# Side-chain substitutions in a minibinder against MntR

The starting design is a 63-residue minibinder modelled with its third and fourth helices against a largely helical surface of the transcriptional regulator MntR. All structures and binding effects described here, however plausible, are computed rather than measured.

Target sequence: MSNRDQSLPHTVSGTSNSGDALPPIGEHVRQYETVRNAHETELIEDYVELIGDLIQHRGEARAADIASRMGVSQATVSKMIRRLNELGLVTSKPYRSLFLTEEGQKMAEVSRARHDIVLHFLRALGVNDHTARIDAEGMEHHVSNETLSIMQRFIDQQTQR

Starting design: MTLRERQLAAFRKIMEENFSPEERAILEKYFRENPELYEVLVNFSGGNPKIVARLFKVIAKNQ

A model of the two together, with the target as the first chain:
């Protein structure tokens, strides 16, 4: 018979003092909500930018093309498309083509401009084009306008050297 | 610990873990000569340490 007695010894482990108690539930919930909201914002920007790219290069954006390029199911894409519509970023047209609203187009343009600045900054540091494109994708969502301005100044200084 | 202190600690960790004393001296000279670039790379050190380490290797190699 297992003797797993709930009456643990009175001696408490003297581990990390900052880790002895969980934060209040409400505080803990807010921490995870912040992470989820940041992640959702990044996904929204990625989808809107991809939709804009598909319209520009193919004349239309369809859910199947989005699913293919994002590497997710069409069900996942459909859920995100509903979210983008609720946010006023996309609309649907006949034949399941997607269009960016004015706000969606502004978001796509801002996201693309940020990507280009980070990419050119990395290339100015001497990173090859392929690696710079990959690294820019990993960095661009975390760049403030102040940081972008510094990157742009660095780019400008290097081209005048 | 403030955000800035965390960023600086991450920056130092990248320098210490990935570079010889000679390479660190090269990088430190380059950052003194490029203070705005230093600030950008410190800011990214906490969230993107592998990318920052790769950038430092490129910088050191090109000096």
């Amino acid at each position: 018979m297992s003797n797993r007695d709930q009456s643990l010894p009175h001696t408490v482990s003297g581990t990390s003092n900052s880790g002895d108690a969980l934060p209040p539930i409400g505080e803990h919930v807010r921490q995870y909500e912040t992470v989820r909201n940041a992640h959702e914002t990044e996904l929204i920007e990625d989808y809107v930018e991809l939709i804009g790219d598909l319209i520009q290069h193919r004349g239309e954006a369809r859910a199947a093309d989005i699913a293919s390029r994002m590497g997710v199911s069409q069900a996942t894409v459909s859920k995100m498309i509903r979210r983008l519509n609720e946010l006023g970023l996309v609309t649907s047209k006949p034949y399941r083509s997607l269009f960016l609203t004015e706000e969606g187009q502004k978001m796509a343009e801002v996201s693309r401009a940020r990507h280009d600045i980070v990419l050119h900054f990395l290339r100015a540091l001497g990173v090859n084009d392929h690696t710079a494109r990959i690294d820019a994708e990993g960095m661009e969502h975390h760049v403030s306008n102040e940081t972008l301005s510094i990157m742009q100044r660095f780019i400008d200084q290097q081209t005048q050297r | 610990m403030t955000l800035r202190e965390r960023q600086l600690a991450a920056f130092r960790k990248i320098m210490e873990e990935n570079f010889s004393p000679e390479e660190r001296a090269i990088l430190e000279k380059y950052f003194r000569e490029n203070p705005e670039l230093y600030e950008v790379l410190v800011n990214f050190s906490g969230g993107n340490p592998k990318i920052v380490a790769r950038l430092f290797k490129v910088i050191a190699k090109n000096q």

On binder helix 3, L37, V40 and F44 cover a mostly hydrophobic patch that includes target F121, M139, M151 and F154. Helix 4 lays I51, L55, V58 and I59 across target M139, L122, L125 and G126. Binder E36 and R54 form salt bridges with target R153 and D135, respectively. Each mutant is made from, and compared with, the working design, meaning the best design so far.

## 1. L37F and F44W

On helix 3, L37 contacts target F121, L125 and F154, while F44 meets target M139, H142, V143 and M151. Against the working design, the pair is predicted to make a poorer binder and is dropped. No reliable pose emerges, so crowding by the larger side chains is only a possibility.

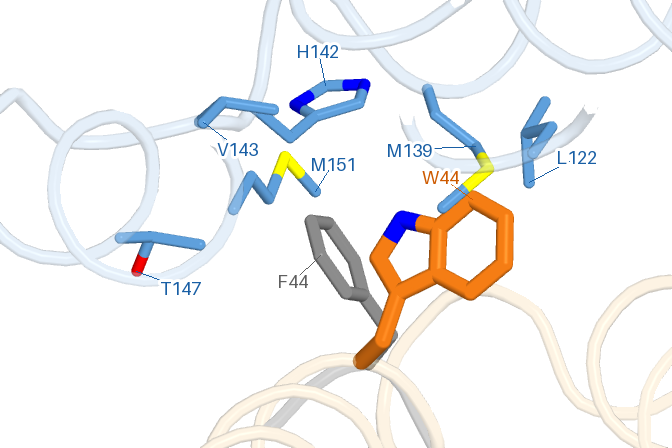
F44W overlaid on the earlier pose near target M139, H142 and M151, with the old side chain gray, the new one orange and target residues blue. Dashes in these pictures mark polar contacts in a single prediction; the text follows the consensus of the predictions, so the two can differ.

## 2. F44Y and V58L

Binder F44 lies against target M139 and M151, and V58 on helix 4 against target G126. The computed effect on binding is strongly detrimental, and neither substitution is kept. The mutant cannot be placed with confidence. Burying a tyrosine hydroxyl may be costly, but V58L could also contribute.

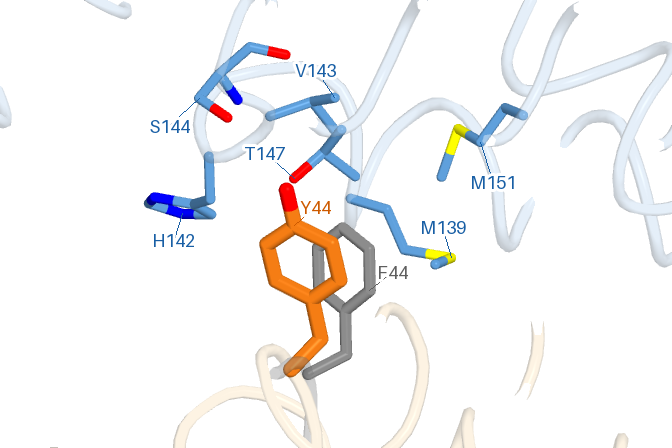
F44Y overlaid on the earlier pose, with target M139, H142, V143 and M151.

## 3. F44I

This substitution removes the ring that touches target M139, H142, V143 and M151. The prediction is essentially unchanged binding, and the working design stands. I44 keeps both methionines and reaches target F121. Binder V40, L41 and V58 gain contacts while L37 and I51 lose some, suggesting that an aliphatic residue can serve here through compensating shifts.

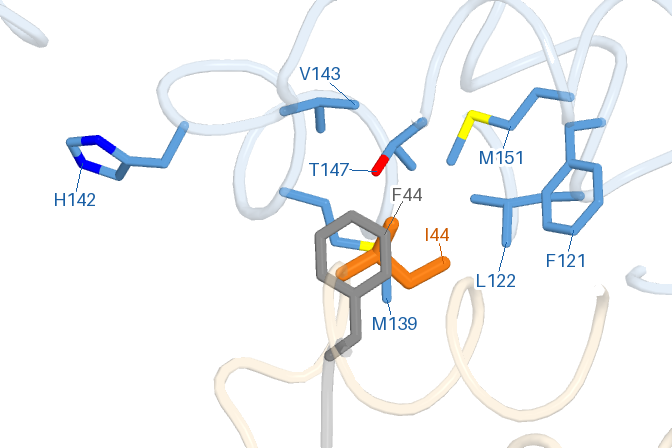
F44I among target F121, M139 and M151.

## 4. N43T and N62W

N43 on helix 3 grazes target T147, and N62 on helix 4 brushes target L125 and G126. Introduced together, the substitutions loosen predicted binding and are discarded. With the pose uncertain, the contacts offer no explanation.

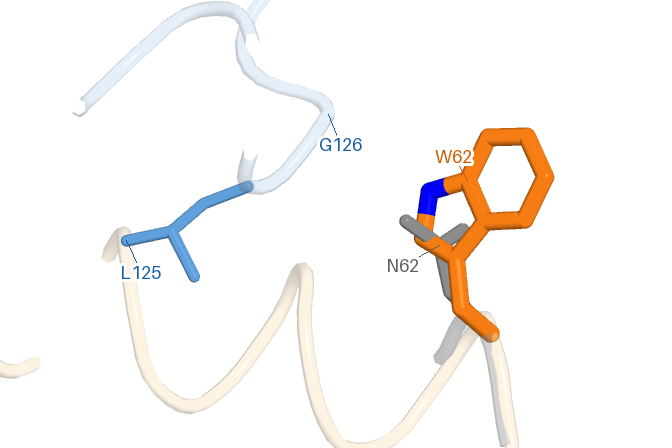
N62W beside target L125 and G126.

## 5. E36W and N43S

Binder E36 rests on target I150 and pairs with target R153, while binder N43 just reaches target T147. As a result of these substitutions, predicted affinity is lost, and the working design stays. There is no dependable pose. Tryptophan cannot form the salt bridge, though that need not be the cause.

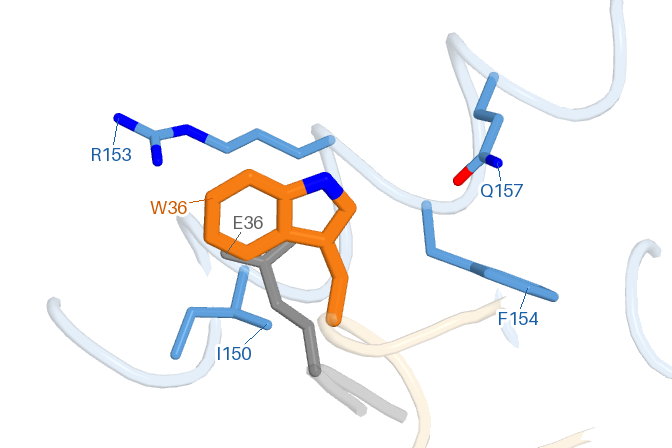
E36W with target I150, R153, F154 and Q157.

## 6. I51R and R54I

On helix 4, I51 touches target D135 and M139, and R54 pairs with that same aspartate. The exchange is predicted to leave a poorer binder and is not retained. Its placement is unresolved, but an arginine at position 51 may be unable to replace the original salt bridge.

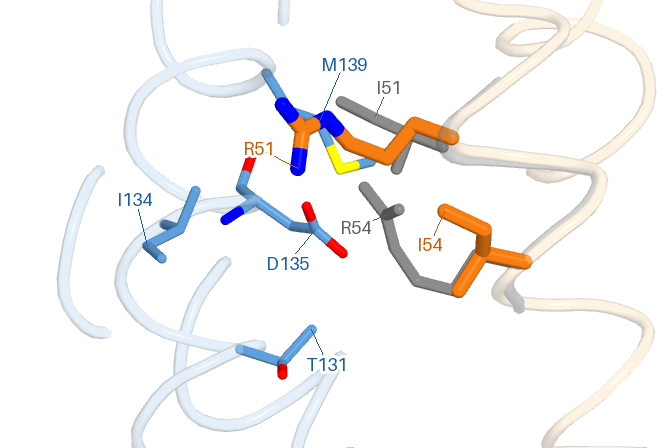
I51R and R54I overlaid on the earlier pose, near target D135 and M139.

## 7. N48F and V58T

N48, in the loop between the binder's interface helices, only skims target G138, while binder V58 sits against target G126. The modelled effect on binding is favorable, and this mutant becomes the working design. F48 lies against target G138, M139 and H142, and T58 retains the contact made by valine. The added hydrophobic packing of the ring is the likelier source of the gain, although the substitutions are not tested separately.

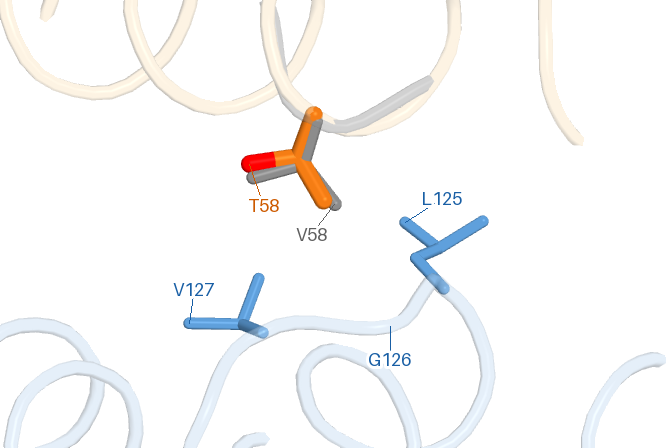
V58T beside target L125, G126 and V127.

## 8. V40R and L55V

V40 on helix 3 nestles among target F121, T147 and I150, and L55 on helix 4 meets target L122 and L125. The prediction is sharply reduced binding, so both original residues stay. No trustworthy pose results. A long, charged side chain probably suits this nonpolar patch badly, and valine may fall short of the target leucines.

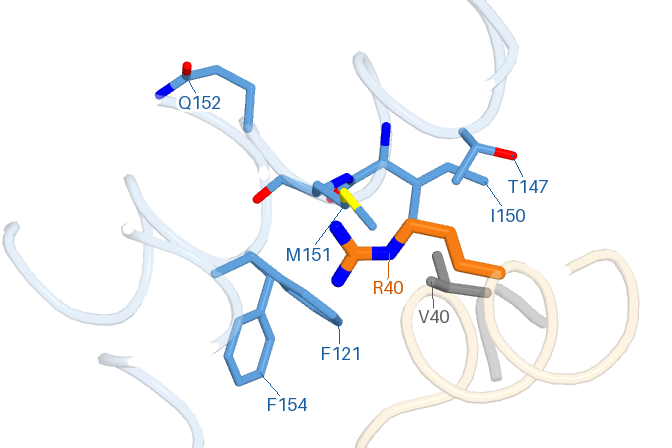
V40R overlaid on the earlier pose, among target F121, T147 and I150.

## 9. N34Q and F44L

Binder loop residue N34 lightly touches target F154, and binder F44 now contacts target M139, V143, T147 and M151. Built into the working design, the pair tightens predicted binding and is carried forward. Q34 still only grazes the target, while L44 keeps both methionines. Binder E36 gains a hydrogen bond to target Q157 and binder E39 reaches target I150, though F48 leaves target G138. The smaller leucine may let helix 3 settle better, but its share of the gain is not isolated.

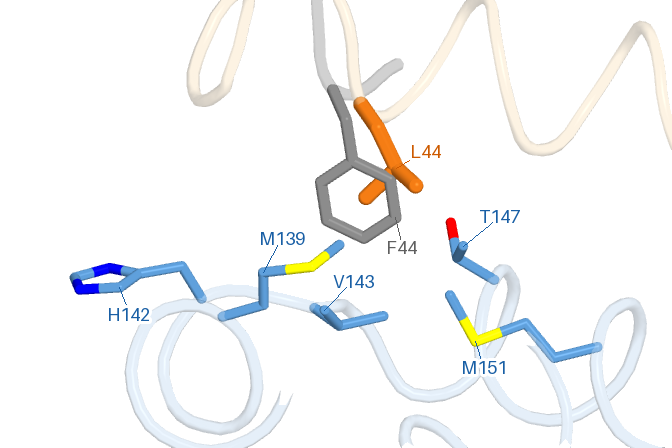
F44L with target M139, V143, T147 and M151.

## 10. I51T and T58I

Binder I51 lies on target D135 and M139, and T58 on target G126. Predicted affinity is neither appreciably gained nor lost, and the working design is unchanged. T51 keeps only a faint touch on its partners, whereas I58 extends to target V127. These changes may offset each other, or both may matter little.

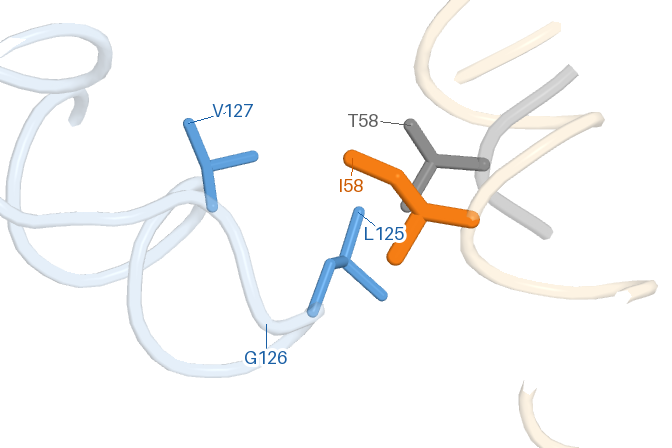
T58I beside target L125, G126 and V127.

## 11. L37F and F48V

Binder L37 contacts target F121, L125 and F154, and F48 covers target M139 and H142. Against the working design, the mutant is predicted to be a far poorer binder and is set aside. F37 loses target F154, while V48 keeps its partners and binder I51 gains target G138. Binder E36 and E39 both leave target I150, and the hydrogen bond to target Q157 disappears. Bulk at position 37 plausibly displaces helix 3, and valine may bury less surface at 48.

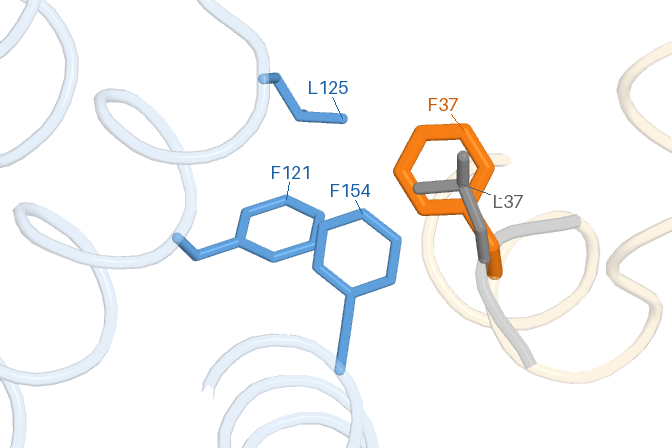
L37F among target F121, L125 and F154.

## 12. I51M

On helix 4, I51 rests against target D135 and M139. The expected effect of methionine on binding is neutral, so isoleucine stays. M51 has the same partners, and binder L44 picks up target T147. A branched side chain appears unnecessary here.

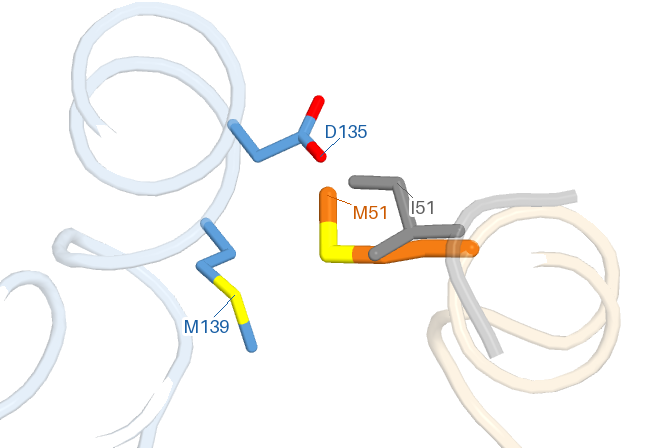
I51M with target D135 and M139.

## 13. L44W and I59A

Binder L44 contacts target M139 and M151, while I59 on helix 4 now only brushes target L125. The prediction is much weaker binding, and the pair is rejected. Although the pose is uncertain, the result echoes the earlier tryptophan and tyrosine mutants and suggests limited room at position 44. A cost from I59A cannot be excluded.

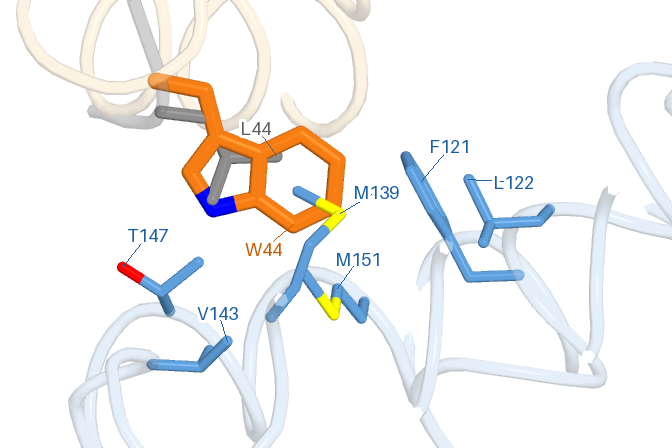
L44W among target F121, M139 and M151.

## 14. F48T and I51K

Binder F48 lies over target M139 and H142, and I51 adjoins target D135 and M139. Placed in the working design, these substitutions loosen modelled binding and are not kept. Both new residues retain those partners, and K51 adds target G138 and a salt bridge to target D135. The new charge pair may fail to repay the loss of the ring or the cost of partly burying lysine.

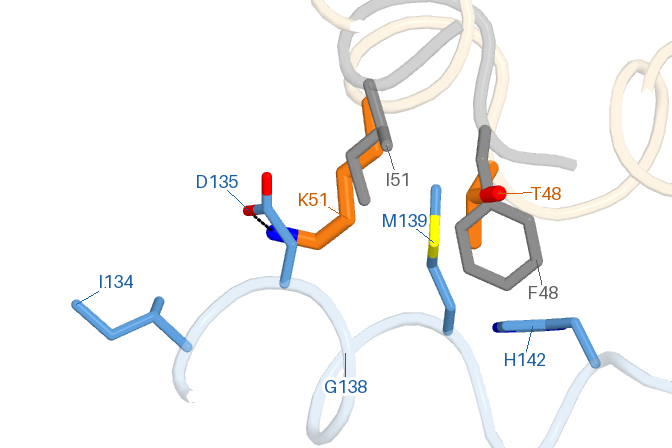
I51K and F48T with target D135, G138, M139 and H142.

## 15. L37A

This substitution trims the helix 3 leucine that contacts target F121, L125 and F154. As a result, predicted affinity is gained, and the mutant becomes the working design. A37 touches only target F154, against which binder Q34 and E36 now also pack. The gain comes despite E36 losing its salt bridge to target R153 and L44 losing target M151. A small side chain probably lets this end of the helix fit more closely, consistent with the poor showing of both mutants containing L37F.

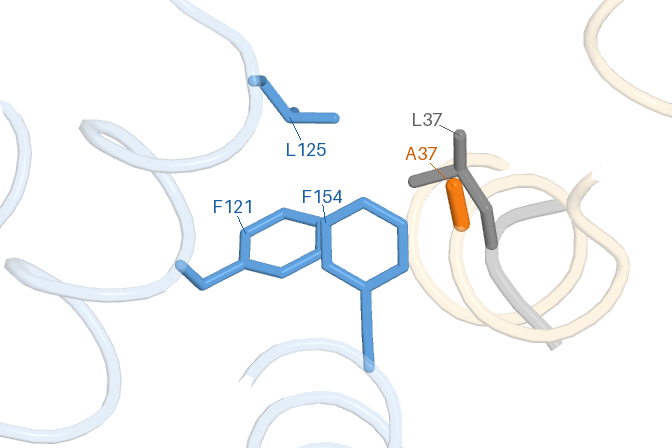
L37A with target F121, L125 and F154.

## 16. Q34N and I51L

Binder Q34 now rests on target F154 and hydrogen-bonds to target Q158, while I51 meets target D135 and M139. The pair is predicted to leave binding about the same and is not adopted. Both new residues keep their packing partners, and N34 hydrogen-bonds to target R161 instead. One polar partner seems able to replace another.

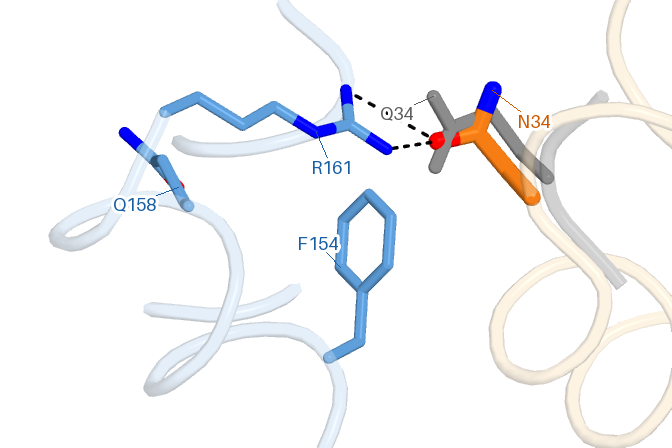
Q34N near target F154, Q158 and R161.

## 17. Q34F and I51H

Again, binder Q34 engages target F154 and Q158, and I51 touches target D135 and M139. The computed effect on binding is neutral, leaving the working design in place. F34 stays on target F154 without the hydrogen bond, H51 keeps its partners, and binder Y30 reaches target L125. Both positions appear tolerant, although opposing effects could be hidden.

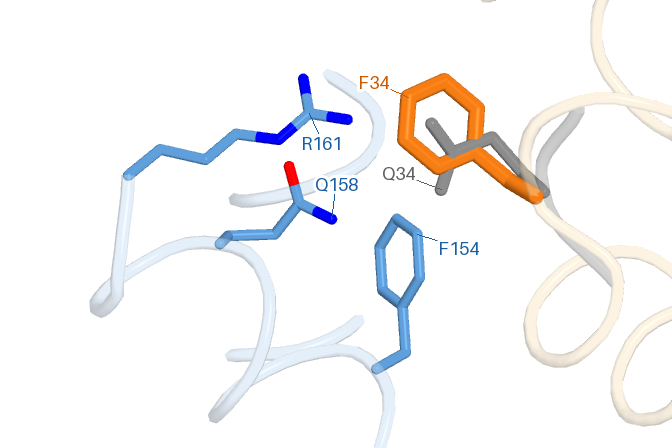
Q34F near target F154, Q158 and R161.

## The final design and what MntR favors

The best design overall is mutant 15, which carries N34Q, L37A, F44L, N48F and V58T. It is predicted to bind far better than the starting design, and its interface is modelled with confidence.

Final design: MTLRERQLAAFRKIMEENFSPEERAILEKYFREQPEAYEVLVNLSGGFPKIVARLFKTIAKNQ

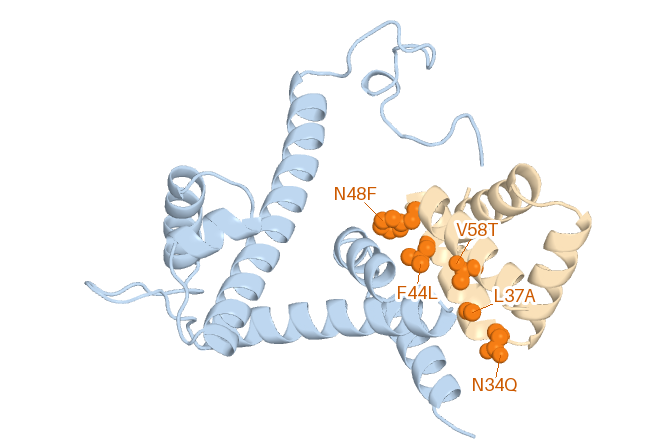
The whole final complex, with the target pale blue, the binder pale orange and the side chains that differ from the start as orange spheres.

The predictions favor a hydrophobic interface with carefully sized side chains. On binder helix 3, that means a small residue at 37 against target F154, valine at 40 against target F121 and I150, and a medium aliphatic residue at 44 against target M139. In the loop, they favor an aromatic ring at 48 over target M139 and H142. Helix 4 retains L55 against target L122 and L125. The preferences at 40, 48 and 55 rest on paired substitutions and are less certain than that for alanine at 37.

Around this core, the favored design pairs binder R54 with target D135, and binder Q34, E36 and N43 hydrogen-bond to target Q158, Q157 and T147, respectively. Binder positions 34, 51 and 58 accept several side chains, and the salt bridge to target R153 appears dispensable.

On the evidence of paired substitutions, the predictions argue against extra bulk at binder position 37, tryptophan or tyrosine at 44, positive charge at 40 or 51, smaller residues at 48 or 55, and removal of R54.